# Mutating a minibinder against RNA polymerase subunit sigma-24

The binder covers a largely helical surface of bacterial RNA polymerase subunit sigma-24, where aromatic side chains and a leucine lie beside glutamines, glutamates and lysines. All structures and effects described here are computed, and none comes from a binding measurement.

Target sequence: MMKFWANTKLWFQQAVDKYQRPLTRYARGILRNLEPAREVVQESFLRLWKNGEVESGNPLRIWLYRTTRNLAIDHLRKEGRMESLSENDEEQLPCPEQMPSEALEKKQASKNIMSEVDSLPAKYQEVLRLKFQEELSYKEISEVTGHSVSHVGVLLHTAILNLRQSLAQSGGRNEG

Starting binder, 75 residues: SKSKEAIEAAKKIAKAALKLGFIKDEEEEEKFAKAVRKYAGPLSRFFLRYSQEGDPAALEFLAFQFAQRVKRLEQ

A model of the two together, with the target as the first chain:
């Protein structure tokens, strides 16, 4: 079995083995449906196949996440479900005066954290997933999304503040 | 006619797999074409689109993917 394609496209198979599941998880977060997420990931790997080898590690990771993100957004536009992912007006972002990470740590025991993320505007959900689910650095998120590194920082701080506010409201309801 | 399209698409993919060396002979080509149709499932829209009007690279990619699926399923 292995003999007929031994050493053919080994780099490609390694990329699929490493990234197919994380990319599907990421695309599913955007598309809210497993079937189109699988289709988007297949198209991402077709584009990698056509592109040729990308250096493993960070370059390949960024290339795949960027490609998958762009295809998922295109899919939303075709379905008419596109919202606020393209609404990136830095002038509308609130000034973060508090360190929201402390509030998030106090609320991490809550089992409804993921449902609270799902209720946020899409741009905040995206940076939270890329940072905490996919574990990308600020620089990597910048390269995947096209936001400046400083804008990624502001988006993350604002997202955490919104999440903290949502958890505080939900915590009060949960106490009742 | 989607059934006819799926049969022809599977034959194209199997020929690409044979040409590229993902399967070893013409006896495996027919078995492979049947496997492609059986396991197309979640790939069916992608599979039909690219096999009918797709470029040769898409056929190569599909042949590679199905070779991996058949290998895994026939352990």

Every mutation is in the binder. Each variant is compared with the parent, the best design up to that point.

## Ile23→Lys and Phe64→Met

What happens when loop residue Ile23 becomes lysine and Phe64 in helix 4 becomes methionine? The variant is expected to be a much weaker binder. In the parent, Phe64 rests against target Trp5, Lys9, Phe12 and Trp49, while Ile23 has no stable contact. The variant cannot be placed reliably. Losing the ring is a plausible cause, but the new lysine may contribute.

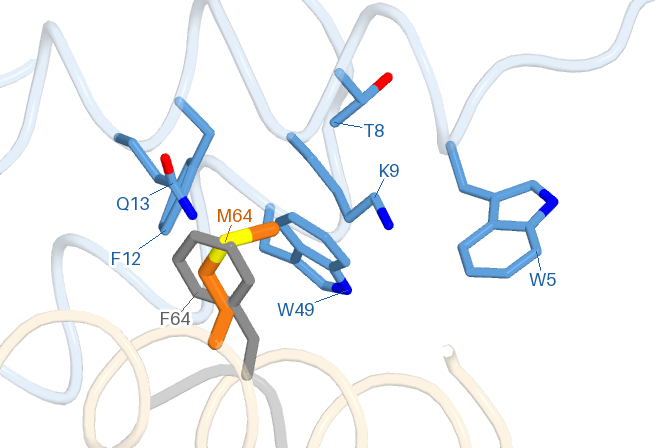
Phe64→Met near target Trp5, Lys9, Phe12 and Trp49, with the old side chain gray, the new one orange and target residues blue. Dashes in these pictures mark polar contacts in a single prediction; the description keeps to bonds found in a majority of the models.

## Gly21→Pro and Lys71→Ala

How does the binder fare with proline in a loop and alanine in helix 4? It falls behind in the prediction. Pro21 leans on target Phe4, which glycine only grazes, but Ala71 gives up the lysine's faint contact with target Met1 and Trp5. Binder Leu43 also leaves target Gln42. The stiffer loop or the shorter side chain could be responsible.

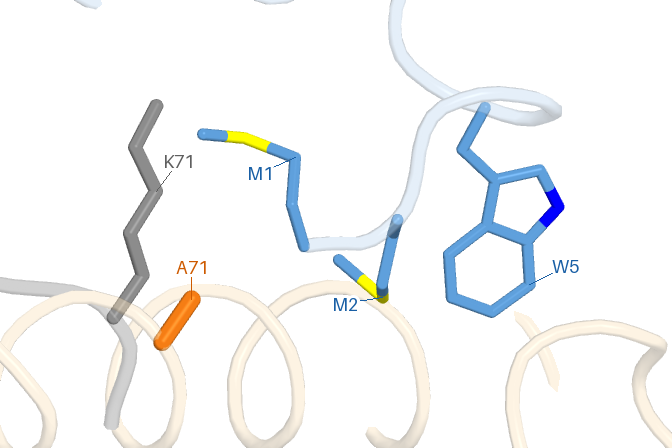
Lys71→Ala beside target Met1, Met2 and Trp5.

## Leu43→Gln and Gln65→Tyr

What follows from a polar residue at loop position 43 and a ring at 65 in helix 4? The pair is predicted to impair binding. Gln43 lies against target Gln42 as leucine does, but Tyr65 loses the hydrogen bond to that residue and finds no lasting partner. A new contact between binder Leu20 and target Trp5 apparently does not compensate.

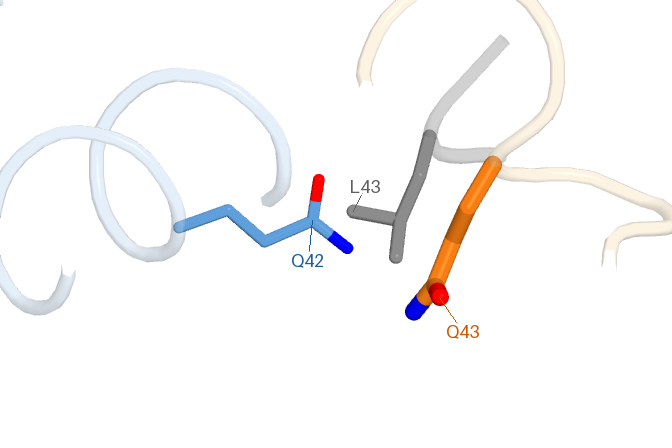
Leu43→Gln next to target Gln42.

## Leu43→Ala and Phe64→Leu

What do smaller nonpolar side chains do at these positions? They put the variant far behind in the prediction. The parent's Leu43 meets target Gln42 and its Phe64 sits among the target's aromatic rings, whereas the variant has no dependable bound arrangement. Both mutations remove hydrophobic surface, and their effects cannot be separated.

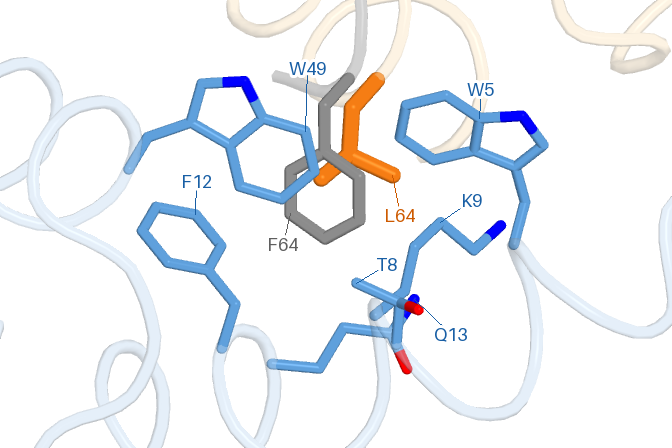
Phe64→Leu among target Trp5, Lys9, Phe12 and Trp49.

## Gln65→Leu

How does leucine alone compare with glutamine at 65? This variant is expected to be a weaker binder. Leucine cannot hydrogen-bond to target Gln42 and makes no steady contact instead. Tyrosine also fails to engage here, suggesting that glutamine's flexible amide suits this spot.

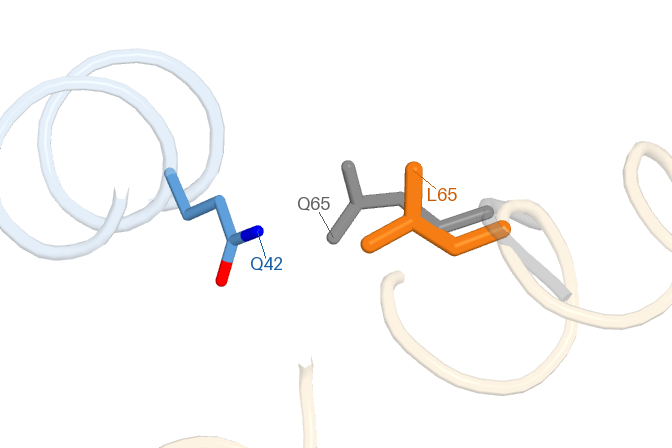
Gln65→Leu next to target Gln42.

## Leu43→Ile

Does moving a side-chain branch at loop position 43 matter? It is predicted to improve binding. Both residues lie against target Gln42, so the contacts do not explain the gain. Isoleucine branches closer to the backbone and may steady the loop. Ile43 is carried forward in the new parent.

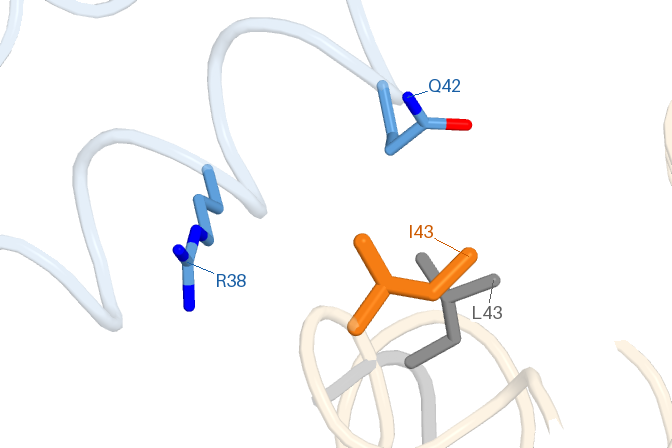
Leu43→Ile near target Arg38 and Gln42.

## Phe46→Arg and Glu60→Asn

What results from arginine in helix 3 and asparagine in helix 4? The variant is expected to be a far weaker binder. Phe46 covers target Gln42, Glu43 and Leu46. Arg46 forms a salt bridge with Glu43 and a hydrogen bond to the backbone of target Glu39, but abandons Leu46. Asn60 still touches target Trp49, without the glutamate's hydrogen bond.

Binder Ile43, Arg45 and Tyr50 lose packing too, so the new polar bonds seem to come at the cost of a close fit.

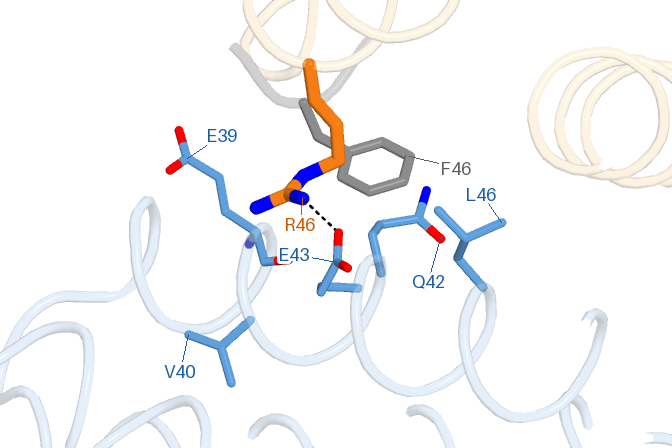
Phe46→Arg with target Glu39, Gln42, Glu43 and Leu46.

## Phe61→Asn

How does a small amide perform at position 61 in helix 4? It is predicted to impair binding severely. Phe61 nestles against target Phe12, Phe45, Leu46 and Trp49, and with asparagine the binder's placement becomes uncertain. A short polar group probably leaves this hydrophobic patch unfilled and finds few hydrogen-bond partners there.

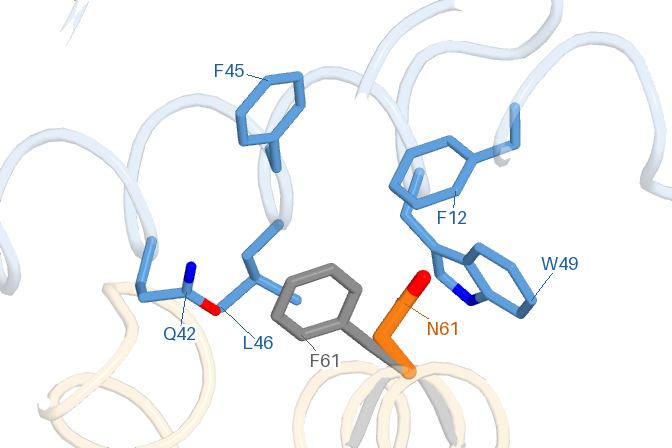
Phe61→Asn, laid onto the earlier design's pose, with target Phe12, Phe45, Leu46 and Trp49.

## Phe22→Tyr and Gln68→Val

What about adding a hydroxyl to loop residue 22 and putting valine at 68 in helix 4? This variant comes out ahead in the prediction. The ring at 22 shifts from target Trp5 to Phe4. Val68 keeps the glutamine's contact with target Gln13 and adds Trp5, whose flat ring plausibly suits a nonpolar neighbor. Neither mutation can be credited alone, and both pass into the parent.

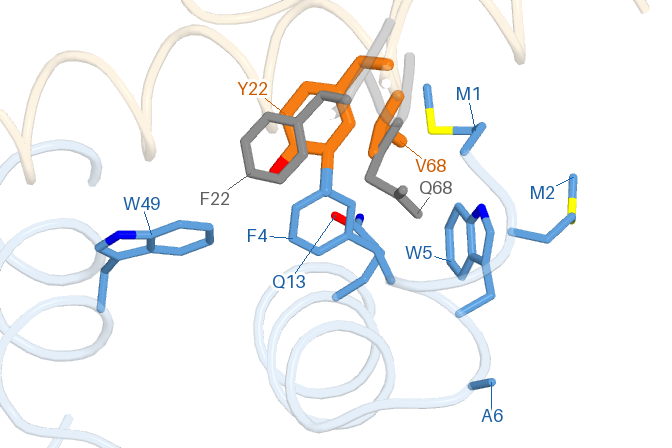
Phe22→Tyr and Gln68→Val near target Phe4, Trp5 and Gln13.

## Ala57→Tyr and Arg72→His

How does helix 4 respond to tyrosine at 57 and histidine at 72? A much weaker binder is expected. Tyr57 adds target Trp49 to the alanine's contact with Lys50, but His72 loses the arginine's salt bridge to target Asp17. Binder Arg49 also parts from target Glu43 and approaches the like-charged target Lys78. The bulky tyrosine may nudge the binder aside, though the lost bridge at 72 could matter as much.

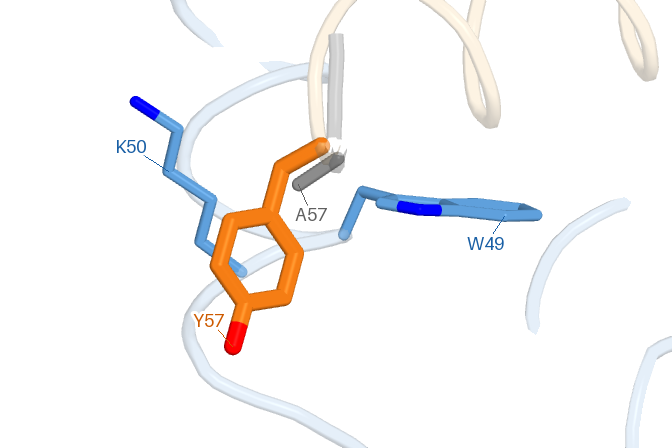
Ala57→Tyr beside target Trp49 and Lys50.

## Phe64→Tyr and Arg72→Met

What is the effect of a hydroxyl on ring 64 together with an uncharged residue at 72? The variant comes out behind in the prediction. Tyr64 keeps target Phe12 and Trp49 and hydrogen-bonds to Gln13, but no longer lies against Lys9. Met72 cannot form the bridge to target Asp17. Binder Val68 slips off Gln13, while Lys71 gains target Trp5. Both replacements of Arg72 accompany a setback, hinting that its charge helps, though neither is tested alone.

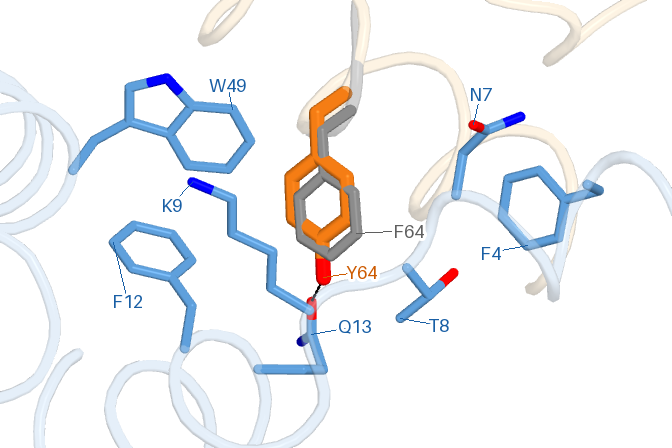
Phe64→Tyr among target Lys9, Phe12, Gln13 and Trp49.

## Ala57→Ser and Ala67→Met

What happens when these helix 4 alanines become serine and methionine? Predicted binding stays about the same. Ser57 touches target Lys50 as alanine does, and Met67 merely brushes target Trp5, where alanine has no firm contact. Binder Arg49 loses its bridge to target Glu43 at no evident net cost. The parent is kept.

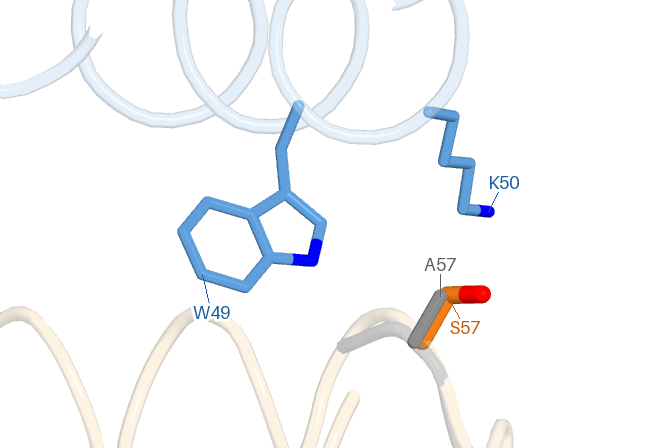
Ala57→Ser beside target Trp49 and Lys50.

## Phe46→Lys

How does lysine alone serve at 46, facing the target's glutamates? It is predicted to impair binding. Lys46 pairs with target Glu43 and touches Glu39, but gives up the ring's contacts with Gln42 and Leu46. Binder Pro42, Ile43 and Arg45 lose their packing against target Arg38, Gln42 and Glu39, respectively. As with arginine, a salt bridge seems a poor exchange for a broad nonpolar face.

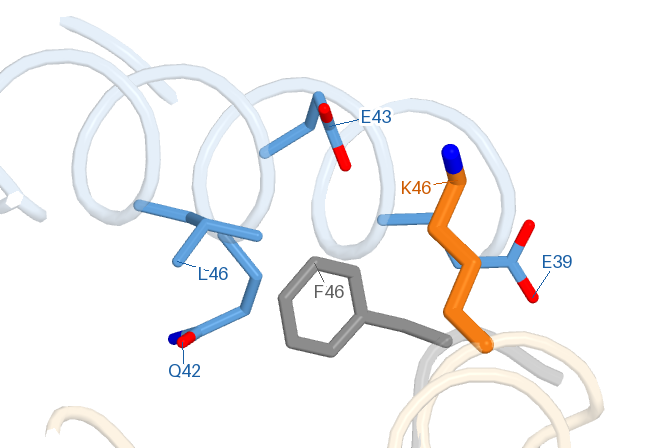
Phe46→Lys with target Glu39, Gln42, Glu43 and Leu46.

## Ala67→Gln

What does a longer, polar side chain do at 67? The variant draws level with the parent in the prediction. Neither alanine nor glutamine holds a contact with the target, which probably explains the indifference. Ala67 stays.

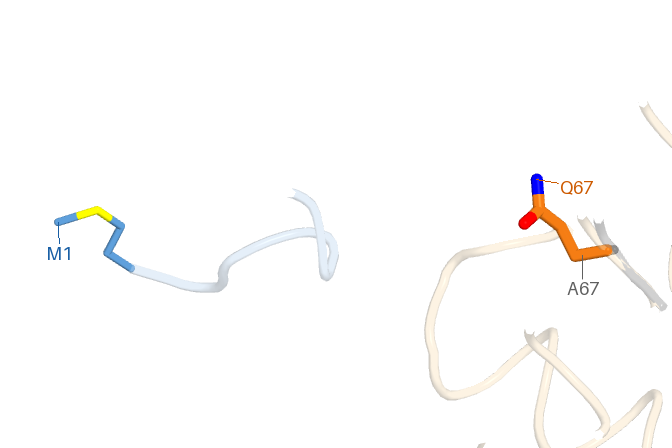
Ala67→Gln with target Met1.

## Tyr50→Arg and Phe61→Met

How does the binder fare when these rings in helices 3 and 4 become flexible chains? It is expected to be a stronger binder. Arg50 turns the tyrosine's hydrogen bond with target Glu43 into a salt bridge and still touches target Leu46, although it nears the like-charged target Lys50. Met61 retains target Phe12, Phe45, Leu46 and Trp49, suggesting that this patch needs nonpolar bulk but not necessarily a ring.

Binder Arg45 gains contact with target Glu35, and binder Arg49 a bridge to Glu39, while Gln65 loses its hydrogen bond to target Gln42. The gain belongs to the two mutations together, and both join the parent.

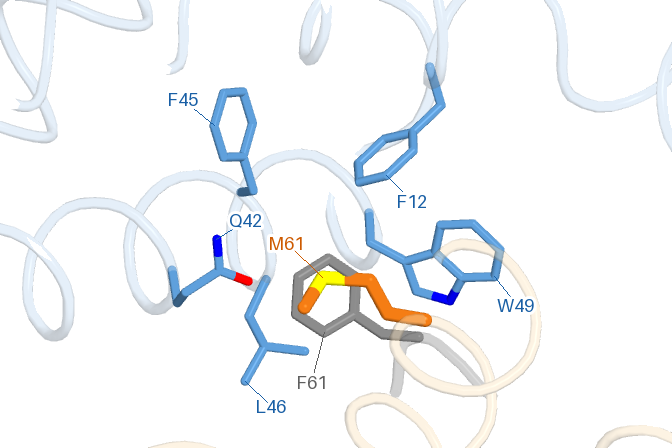
Phe61→Met against target Phe12, Phe45, Leu46 and Trp49.

## Lys71→Gln

Does removing the charge at 71 in helix 4 make a difference? Predicted binding hardly changes. Lysine skims target Met2, Lys3 and Trp5, and glutamine adds equally faint contacts with Met1 and Ala6. Binder Gln65 regains its hydrogen bond to target Gln42, so that bond alone seems not to be decisive. The parent keeps Lys71.

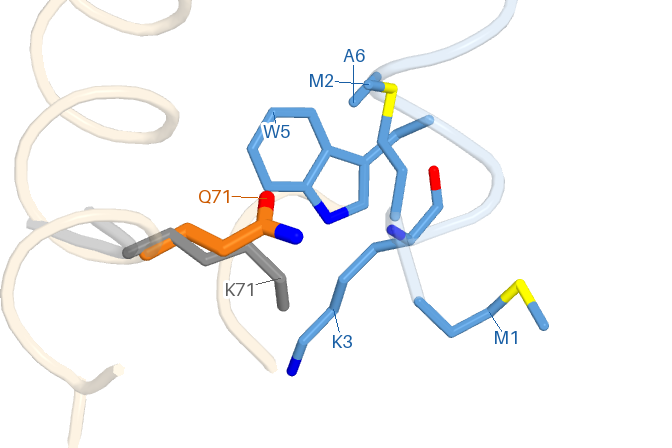
Lys71→Gln near target Met1, Met2, Lys3, Trp5 and Ala6.

## Tyr22→Ile and Phe46→Val

What comes of branched aliphatic residues at 22 and 46? They are predicted to impair binding sharply. Ile22 rests on target Trp5, as tyrosine does in this parent. Val46 reaches only target Glu39, leaving Gln42, Glu43 and Leu46. Binder Ile43 and Arg45 lose packing, and Arg49 loses its bridge to Glu43. Valine is probably too short, although Ile22 may share responsibility.

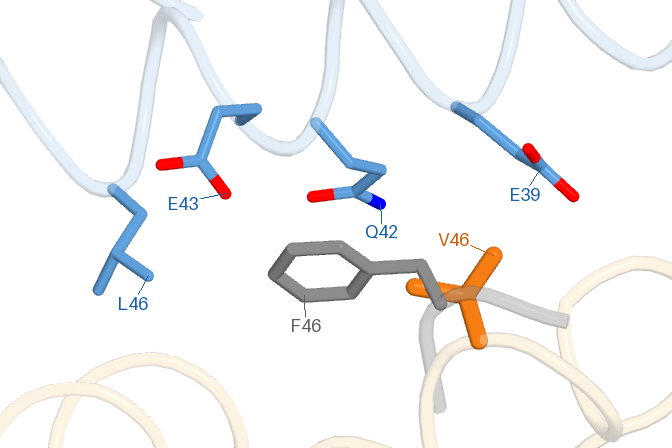
Phe46→Val with target Glu39, Gln42, Glu43 and Leu46.

## The resulting design and the target's preferences

The best design carries Phe22→Tyr, Leu43→Ile, Tyr50→Arg, Phe61→Met and Gln68→Val. It is expected to be a much stronger binder than the starting design, and its interface is modelled with confidence.

Final sequence: SKSKEAIEAAKKIAKAALKLGYIKDEEEEEKFAKAVRKYAGPISRFFLRRSQEGDPAALEMLAFQFAVRVKRLEQ

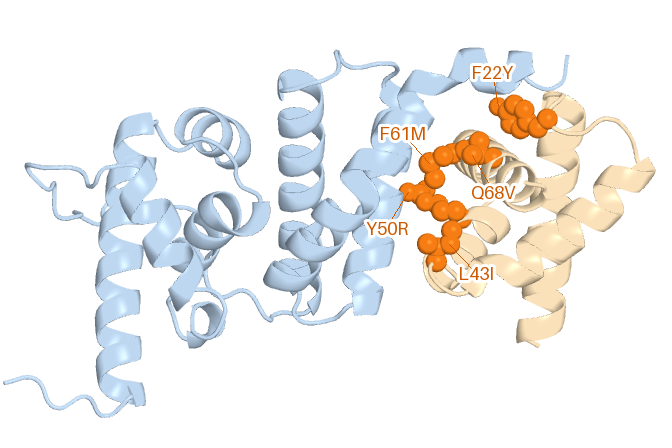
The whole final complex, with the target pale blue, the binder pale orange and side chains that differ from the start as orange spheres.

The predictions favor a nonpolar center. Binder position 61 needs a sizable hydrophobic side chain, such as methionine or phenylalanine, against target Phe12, Phe45, Leu46 and Trp49. Phenylalanine is preferred at 46, spanning target Glu39 to Leu46, and at 64, between target Trp5 and Trp49, although every replacement at 64 comes with a second mutation. Isoleucine suits 43 beside target Gln42, and Tyr22 with Val68 suits the region around target Trp5.

Around this center, the predictions favor complementary charges: binder arginines at 45, 49 and 50 for target Glu35, Glu39 and Glu43, Arg72 for target Asp17, and Asp55 for target Lys50. Position 67 tolerates varied side chains, and 71 accepts glutamine.

They argue against a small polar residue at 61, a positive charge at 46 and leucine in place of Gln65. Paired mutations also warn, less certainly, against shrinking 46 or 64, enlarging 57 to a ring and removing the charge at 72.